Client: The target is the bacterial protein GrpE: MQNNEPQSPGAAAQGQPEQQPDGSGELERLKARVAELEASNAELRETVLREKAELENQRRRLHRDLEQARRFANEKLLNDLLPVYDGLEMGLQSEGGDAAAVREGLALTLKSLLKVGESNGLVQIDPLGQPLDPERHHAVSMVEAPGQAPGTVVSVLQKGYVLNERLLRPALVAVAKD

The starting minibinder is: PSLDELAERLRFFLVVFWSYIEDLYEAIDGGDGNGRDYRREYRRAVRQFRRFLRDFLRDFRRELRREAA

Here is the predicted structure of the unmutated complex.
Amino acid sequence: MQNNEPQSPGAAAQGQPEQQPDGSGELERLKARVAELEASNAELRETVLREKAELENQRRRLHRDLEQARRFANEKLLNDLLPVYDGLEMGLQSEGGDAAAVREGLALTLKSLLKVGESNGLVQIDPLGQPLDPERHHAVSMVEAPGQAPGTVVSVLQKGYVLNERLLRPALVAVAKD
Amino acid sequence: PSLDELAERLRFFLVVFWSYIEDLYEAIDGGDGNGRDYRREYRRAVRQFRRFLRDFLRDFRRELRREAA
């Protein structure tokens, strides 16, 4: 390329007669250039090593934070379940209770479960009266439903569940016929 | 089992348990509820919940020790 003296072996750039000592000026220049490149290479290697160490420290910190968040979530859900367990045990101690007493205990348990769900991102799908949503509902039958628009959910055979927007189980429904 | 697997077991159990409690609640809505023994089924539900908690806590404590080591 260019020129320069390019480069040419022994031509212009280097062919100065006033280079006093034979070729020792050129050798010294080359030695200095090698030393510069070696220092630059060492600097780059040190920078890469430092950056790799910093990245590894970030990964370790993120991993630790994630593990702590997972531990906290499990502990929170366990603590939120203690009232559910307490309610279930209280229902057991109602020996001799009739069907109404058992049903009342179940109602309290369901109320506690709803609260646990709300606190932990678990949402029940109970779509009675809503239009069918194929992403969240599974229609298992079509029935005559006077006064209902076709495709409206007219009964919920099994409720569905969503956790943090992820569908765990669709609701099983019957929908209105044409 | 990892903490993620334990969390999945807990959530899956809750959905199944919640569904069972609802089915039982609605079955006895009309009195004796089709001749079902409500006390026995209620007692079974409590046993299942207690067993799950015991097993979950055992595995959770083991996993916490493994991670602290």

Consultant: Every structure and effect on binding described here comes from computation, not experiment.

Client: Does Leu3Phe + Val15Ile + Val46Ala reduce the binder's affinity for the target?

Consultant: Yes, predicted affinity falls sharply. Binder position 3 loses target Arg70, and position 15 trades target Leu122 for Leu168. The smaller Ala46 still meets GrpE's Leu88 and Leu92. This variant alone cannot apportion blame, and the starting design remains the template, the best so far.

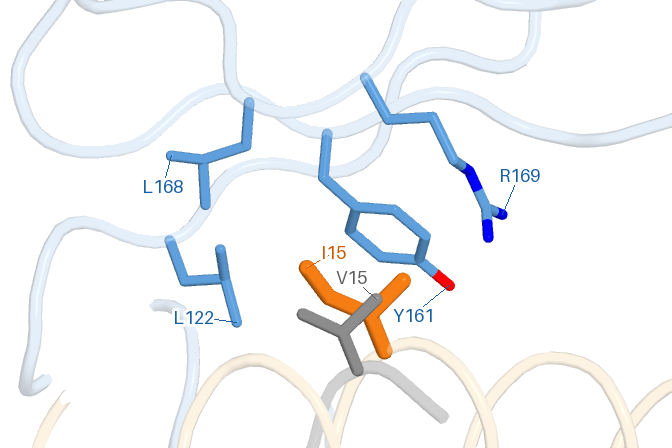
Val15Ile, with the old side chain gray, the new one orange, and target Leu122, Tyr161 and Leu168 blue. Throughout, dashed lines are the polar contacts of just the one model drawn; the discussion ignores those that don't recur across predictions.

Client: Would Phe60Leu disrupt binding?

Consultant: Yes, modelled binding weakens. On the binder's second helix, Phe60 lies against target Asn74, Glu75 and Leu78, whereas leucine only grazes Ala69, Phe72 and Leu78. The broad ring probably covers a surface that leucine cannot.

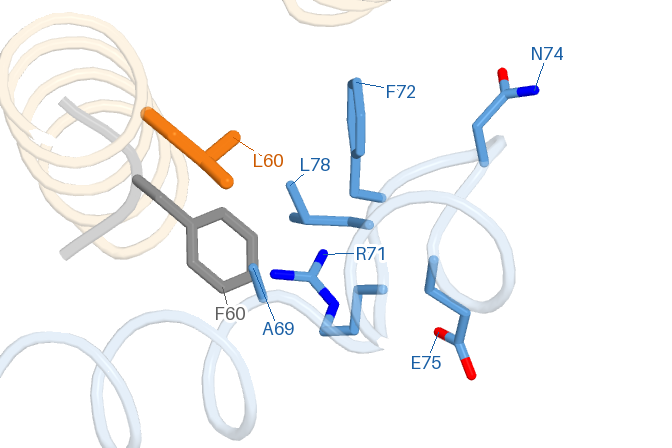
Phe60Leu beside target Asn74, Glu75 and Leu78.

Client: Assess whether Glu8Val + Leu10Val + Leu53Gln damages binding.

Consultant: It does; predicted binding suffers badly. In the template, Glu8 forms a salt bridge with target Arg166, while Leu10 and Leu53 rest on target Leu77 and Tyr85. The variant cannot be placed reliably, so lost charge pairing and poorer nonpolar packing are only plausible causes.

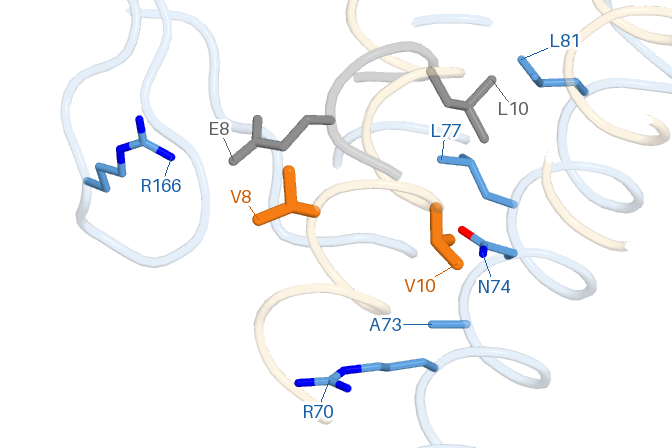
Leu10Val and Glu8Val, laid onto the earlier design's pose, near target Leu77 and Arg166.

Client: Does Val15Ile alone reduce affinity?

Consultant: Yes, it is predicted to. This first-helix residue keeps target Tyr161 but again shifts from Leu122 to Leu168. The site seems to fit valine closely, accommodating an extra carbon poorly.

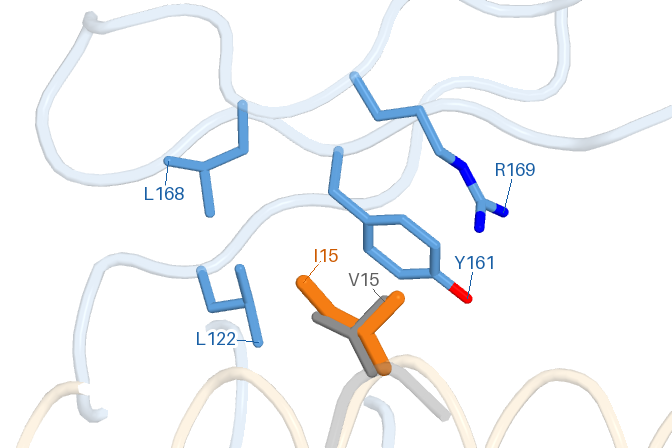
Val15Ile among target Leu122, Tyr161 and Leu168.

Client: Would Leu3Phe alone disrupt binding?

Consultant: No, modelled binding looks undisturbed. Phe3 gives up target Arg70 but keeps Arg71 and the backbone hydrogen bond to Asn74, which may explain the tolerance. With no gain, the template keeps leucine.

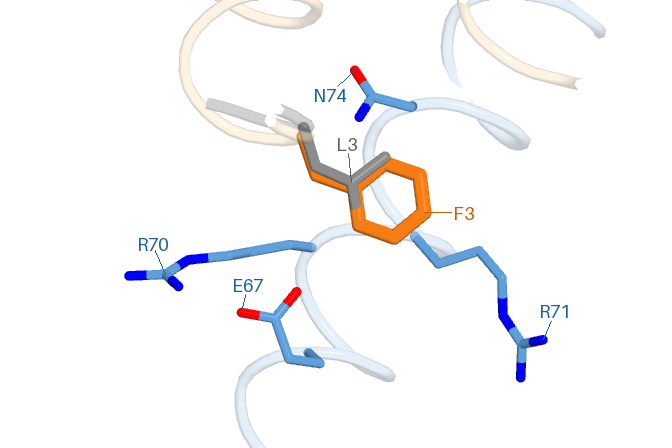
Leu3Phe beside target Arg70, Arg71 and Asn74.

Client: Assess whether Ala7His + Phe56Val + Glu67Gln damages binding.

Consultant: It doesn't; predicted binding improves, and this becomes the template. Where Ala7 hardly reaches target Asn74, His7 makes a backbone hydrogen bond to it and lies against Ala73 and Leu77. Val56 retains the contact with target Leu78. The binder's Glu67 sits near GrpE's own Glu67, and neutral glutamine replaces that likely repulsion with hydrogen bonds to target Glu67 and Arg71. No mutation can be credited individually.

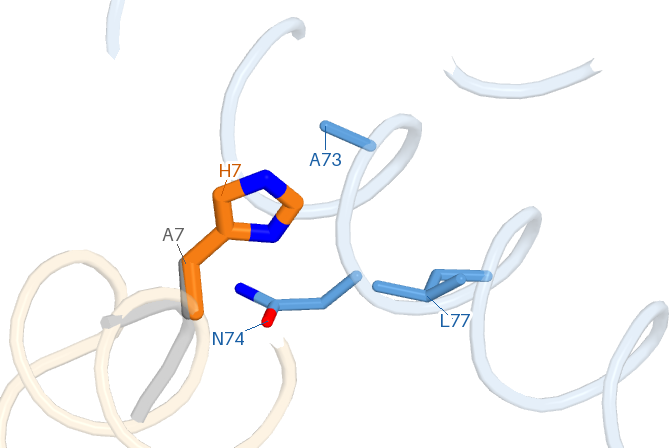
Ala7His beside target Ala73, Asn74 and Leu77.

Client: Does Arg11Ile reduce affinity?

Consultant: No, it raises predicted affinity and joins the template. Binder Arg11 touches target Leu163 but brings a positive charge near Arg166. Isoleucine keeps Leu163 and adds Leu77, so it probably both relieves repulsion and suits this nonpolar patch of GrpE.

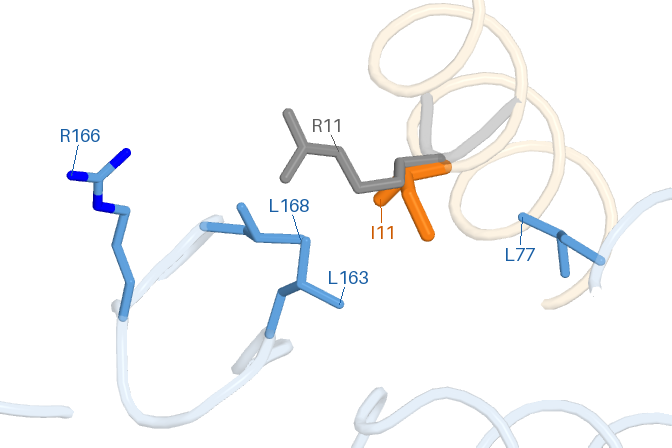
Arg11Ile among target Leu77, Leu163 and Arg166.

Client: Would Asp29Asn disrupt binding?

Consultant: No, computed binding is about the same. The salt bridge to target Arg103 becomes a hydrogen bond while packing persists, suggesting that a neutral polar partner suffices. The template keeps Asp29.

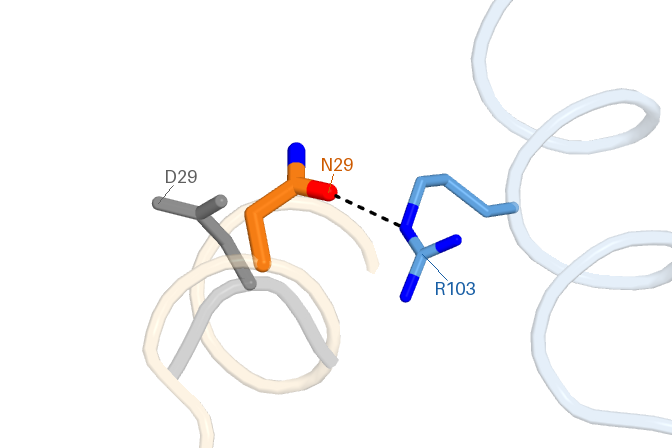
Asp29Asn beside target Arg103.

Client: Assess whether Phe17Tyr damages binding.

Consultant: It doesn't; binding is expected to hold steady. With its added hydroxyl, the ring keeps target Leu88 but loses Leu113. Contacts gained elsewhere, such as binder Tyr42 with target Val102, may compensate. Phe17 stays.

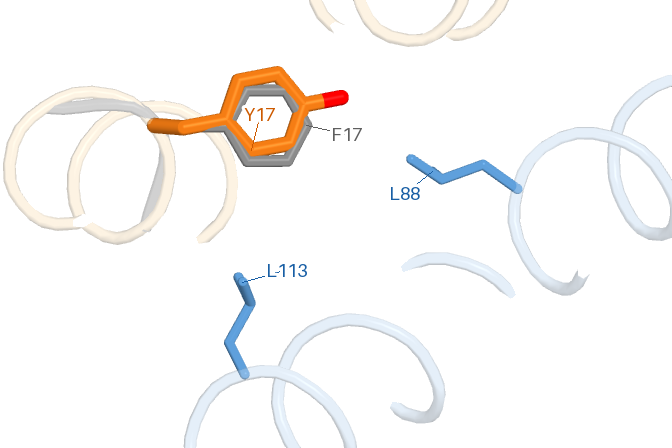
Phe17Tyr with target Leu88 and Leu113.

Client: Does Leu3Phe reduce affinity on the current template?

Consultant: No, predicted affinity is essentially unchanged. Here phenylalanine reproduces leucine's contacts with target Arg70, Arg71 and Asn74. The extra bulk apparently adds nothing, and it is not adopted.

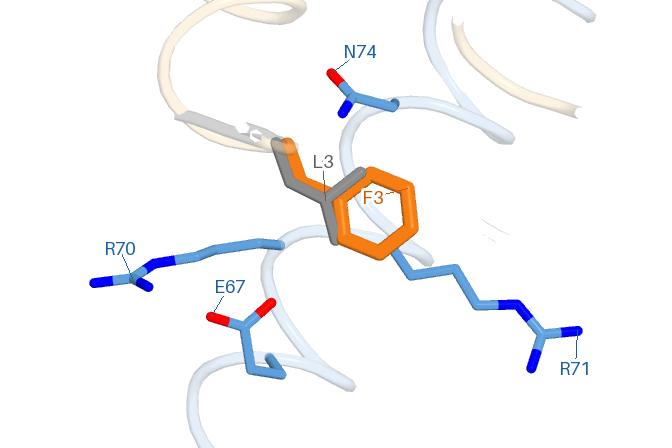
Leu3Phe near target Arg70, Arg71 and Asn74.

Client: Would Leu6Glu disrupt binding?

Consultant: Yes, modelled binding is weaker, so Leu6 stays. Either side chain only brushes target Asn74, so direct contacts don't explain it. Binder Leu53 loses target Leu81, and binder Leu57 and Phe60 lose target Leu78, hinting at an indirect shift of the second helix.

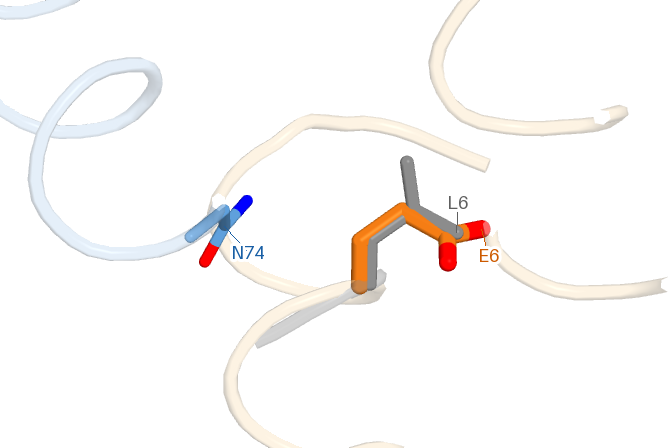
Leu6Glu near target Asn74.

Client: Assess whether Arg39Glu damages binding.

Consultant: It doesn't; predicted binding is stable. Binder Arg39 donates a hydrogen bond to the backbone of Gly97 in a target loop, while glutamate merely skims Gly97 and Val102. That bond seems dispensable, though the template is unchanged.

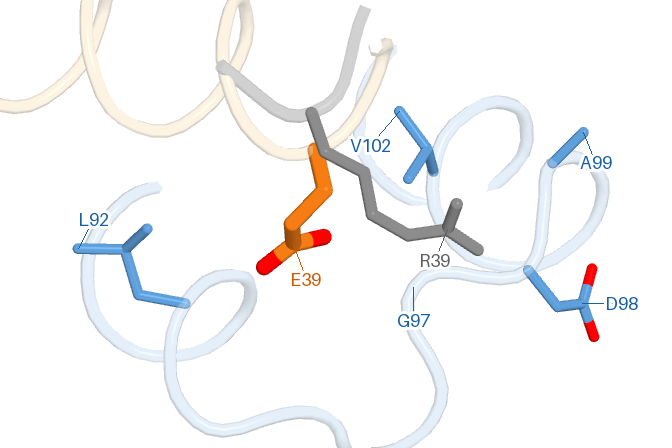
Arg39Glu near target Gly97 and Val102.

Client: Does Leu6Asn + Leu14Asn + Phe60Asp reduce affinity?

Consultant: Yes, the predicted loss is large, and no trustworthy bound arrangement emerges. In the template, Leu14 meets target Leu122, Phe60 spans target Arg71, Asn74, Glu75 and Leu78, and Leu6 has little contact. Making them all polar probably strips away hydrophobic packing, but their separate effects are unknown.

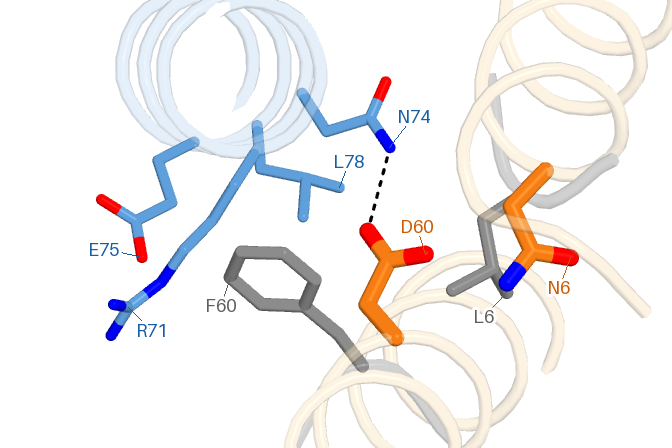
Phe60Asp and Leu6Asn with target Arg71, Asn74, Glu75 and Leu78.

Client: Would Leu3Arg + Ile11Leu + Ser19Thr disrupt binding?

Consultant: Yes, computed binding is severely disrupted. Arg3 gains a salt bridge to target Glu67 but abandons Arg70, Arg71 and Asn74. Leu11 keeps isoleucine's partners, and Thr19 keeps a hydrogen bond to target Arg169 while losing the one to Tyr161. The new charge pair apparently cannot offset the rest, though no culprit is isolated.

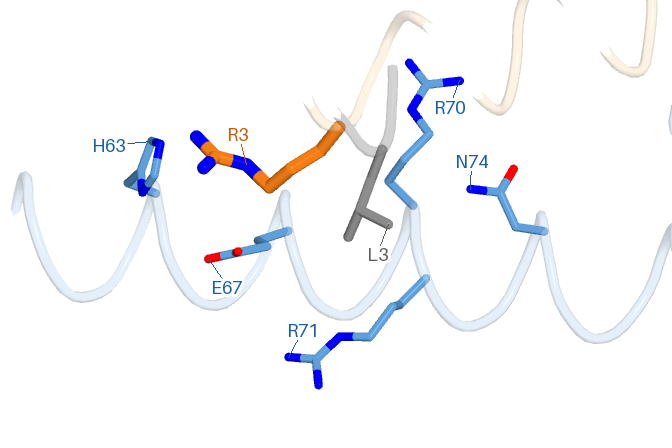
Leu3Arg among target Glu67, Arg70, Arg71 and Asn74.

Client: Assess whether Ile28Met damages binding.

Consultant: It doesn't; modelled binding holds level. The longer methionine keeps target Ala99 and Arg103 and also reaches Val102, but binder Tyr38 loses its hold on Ala99 and Val102. The trade looks even, and Ile28 stays.

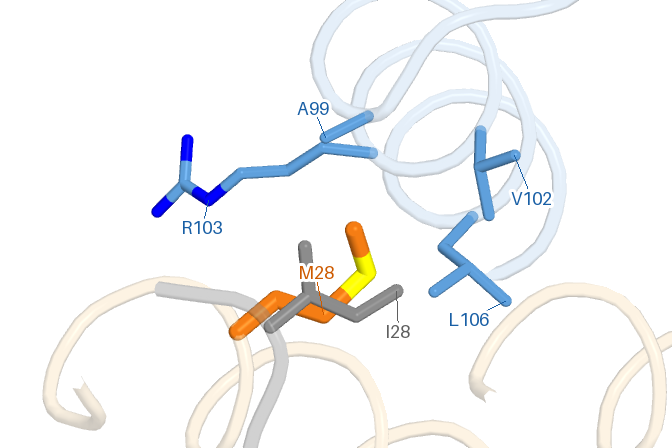
Ile28Met beside target Ala99, Val102 and Arg103.

Client: Does Val46Met reduce affinity?

Consultant: Yes, predicted affinity drops. Valine sits against target Leu88 and Leu92; methionine leaves Leu92 and extends to Tyr85 and Glu89. Binder Phe17, Ser19 and Leu53 also lose contacts, suggesting that the longer chain unsettles the wider fit.

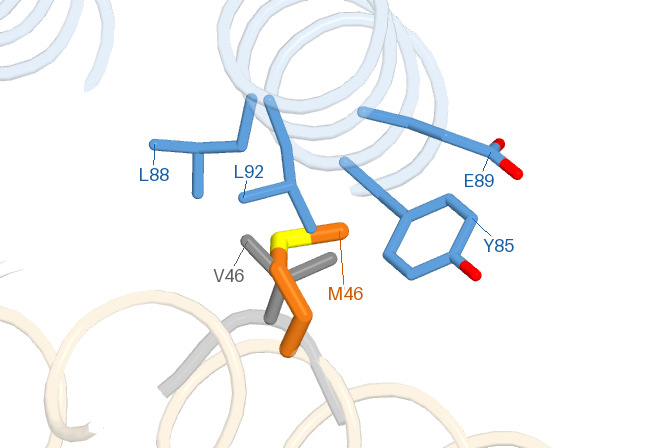
Val46Met among target Tyr85, Leu88, Glu89 and Leu92.

Client: Would Leu6Thr + Ile11Tyr + Tyr38Leu disrupt binding?

Consultant: Yes, binding is predicted to weaken. Tyr11 adds target Leu122 to its partners, but binder Val15 loses that same residue. Leu38 gives up tyrosine's packing against target Ala99 and Val102, and Thr6, like leucine, scarcely meets target Asn74. Any of these mutations could contribute.

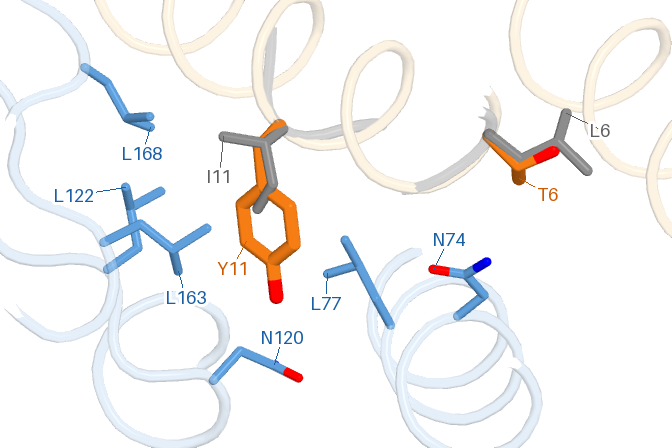
Ile11Tyr and Leu6Thr with target Asn74, Leu77, Leu122 and Leu163.

Client: Which design comes out best?

Consultant: The template carrying Ala7His + Arg11Ile + Phe56Val + Glu67Gln, which has a confidently modelled interface and far better predicted binding than the start: PSLDELHERLIFFLVVFWSYIEDLYEAIDGGDGNGRDYRREYRRAVRQFRRFLRDVLRDFRRELRRQAA

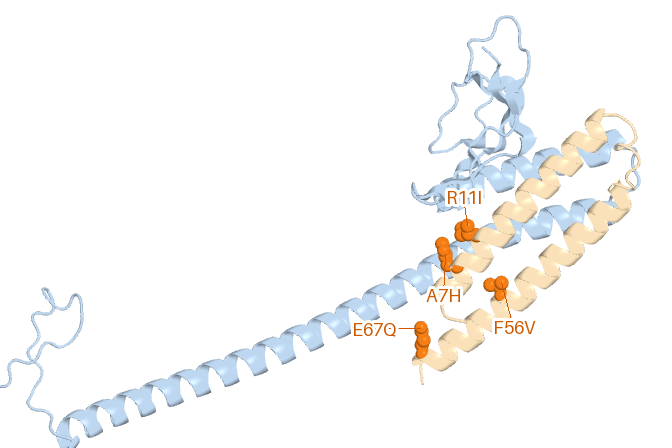
The final complex, with the target pale blue, the binder pale orange and side chains that differ from the start as orange spheres.

Client: What does GrpE want from a binder?

Consultant: The predictions favor two helices presenting nonpolar side chains to GrpE's leucine-rich surface. Single mutations support isoleucine over arginine at binder position 11, against target Leu77 and Leu163; compact valines at 15 and 46; and phenylalanine over leucine at 60. Binder Trp18, Tyr25, Tyr42 and Phe49 also make broad aromatic contacts, though no variant tests them. His7, Val56 and neutral Gln67 are favored as a group.

There is predicted latitude for phenylalanine at binder position 3, tyrosine at 17, methionine at 28, asparagine at 29 and glutamate at 39. The predictions argue against enlarging Val15 or Val46, putting polar residues in place of Leu6, making several hydrophobic contact positions polar at once and, more tentatively, placing like charges beside target Glu67 or Arg166.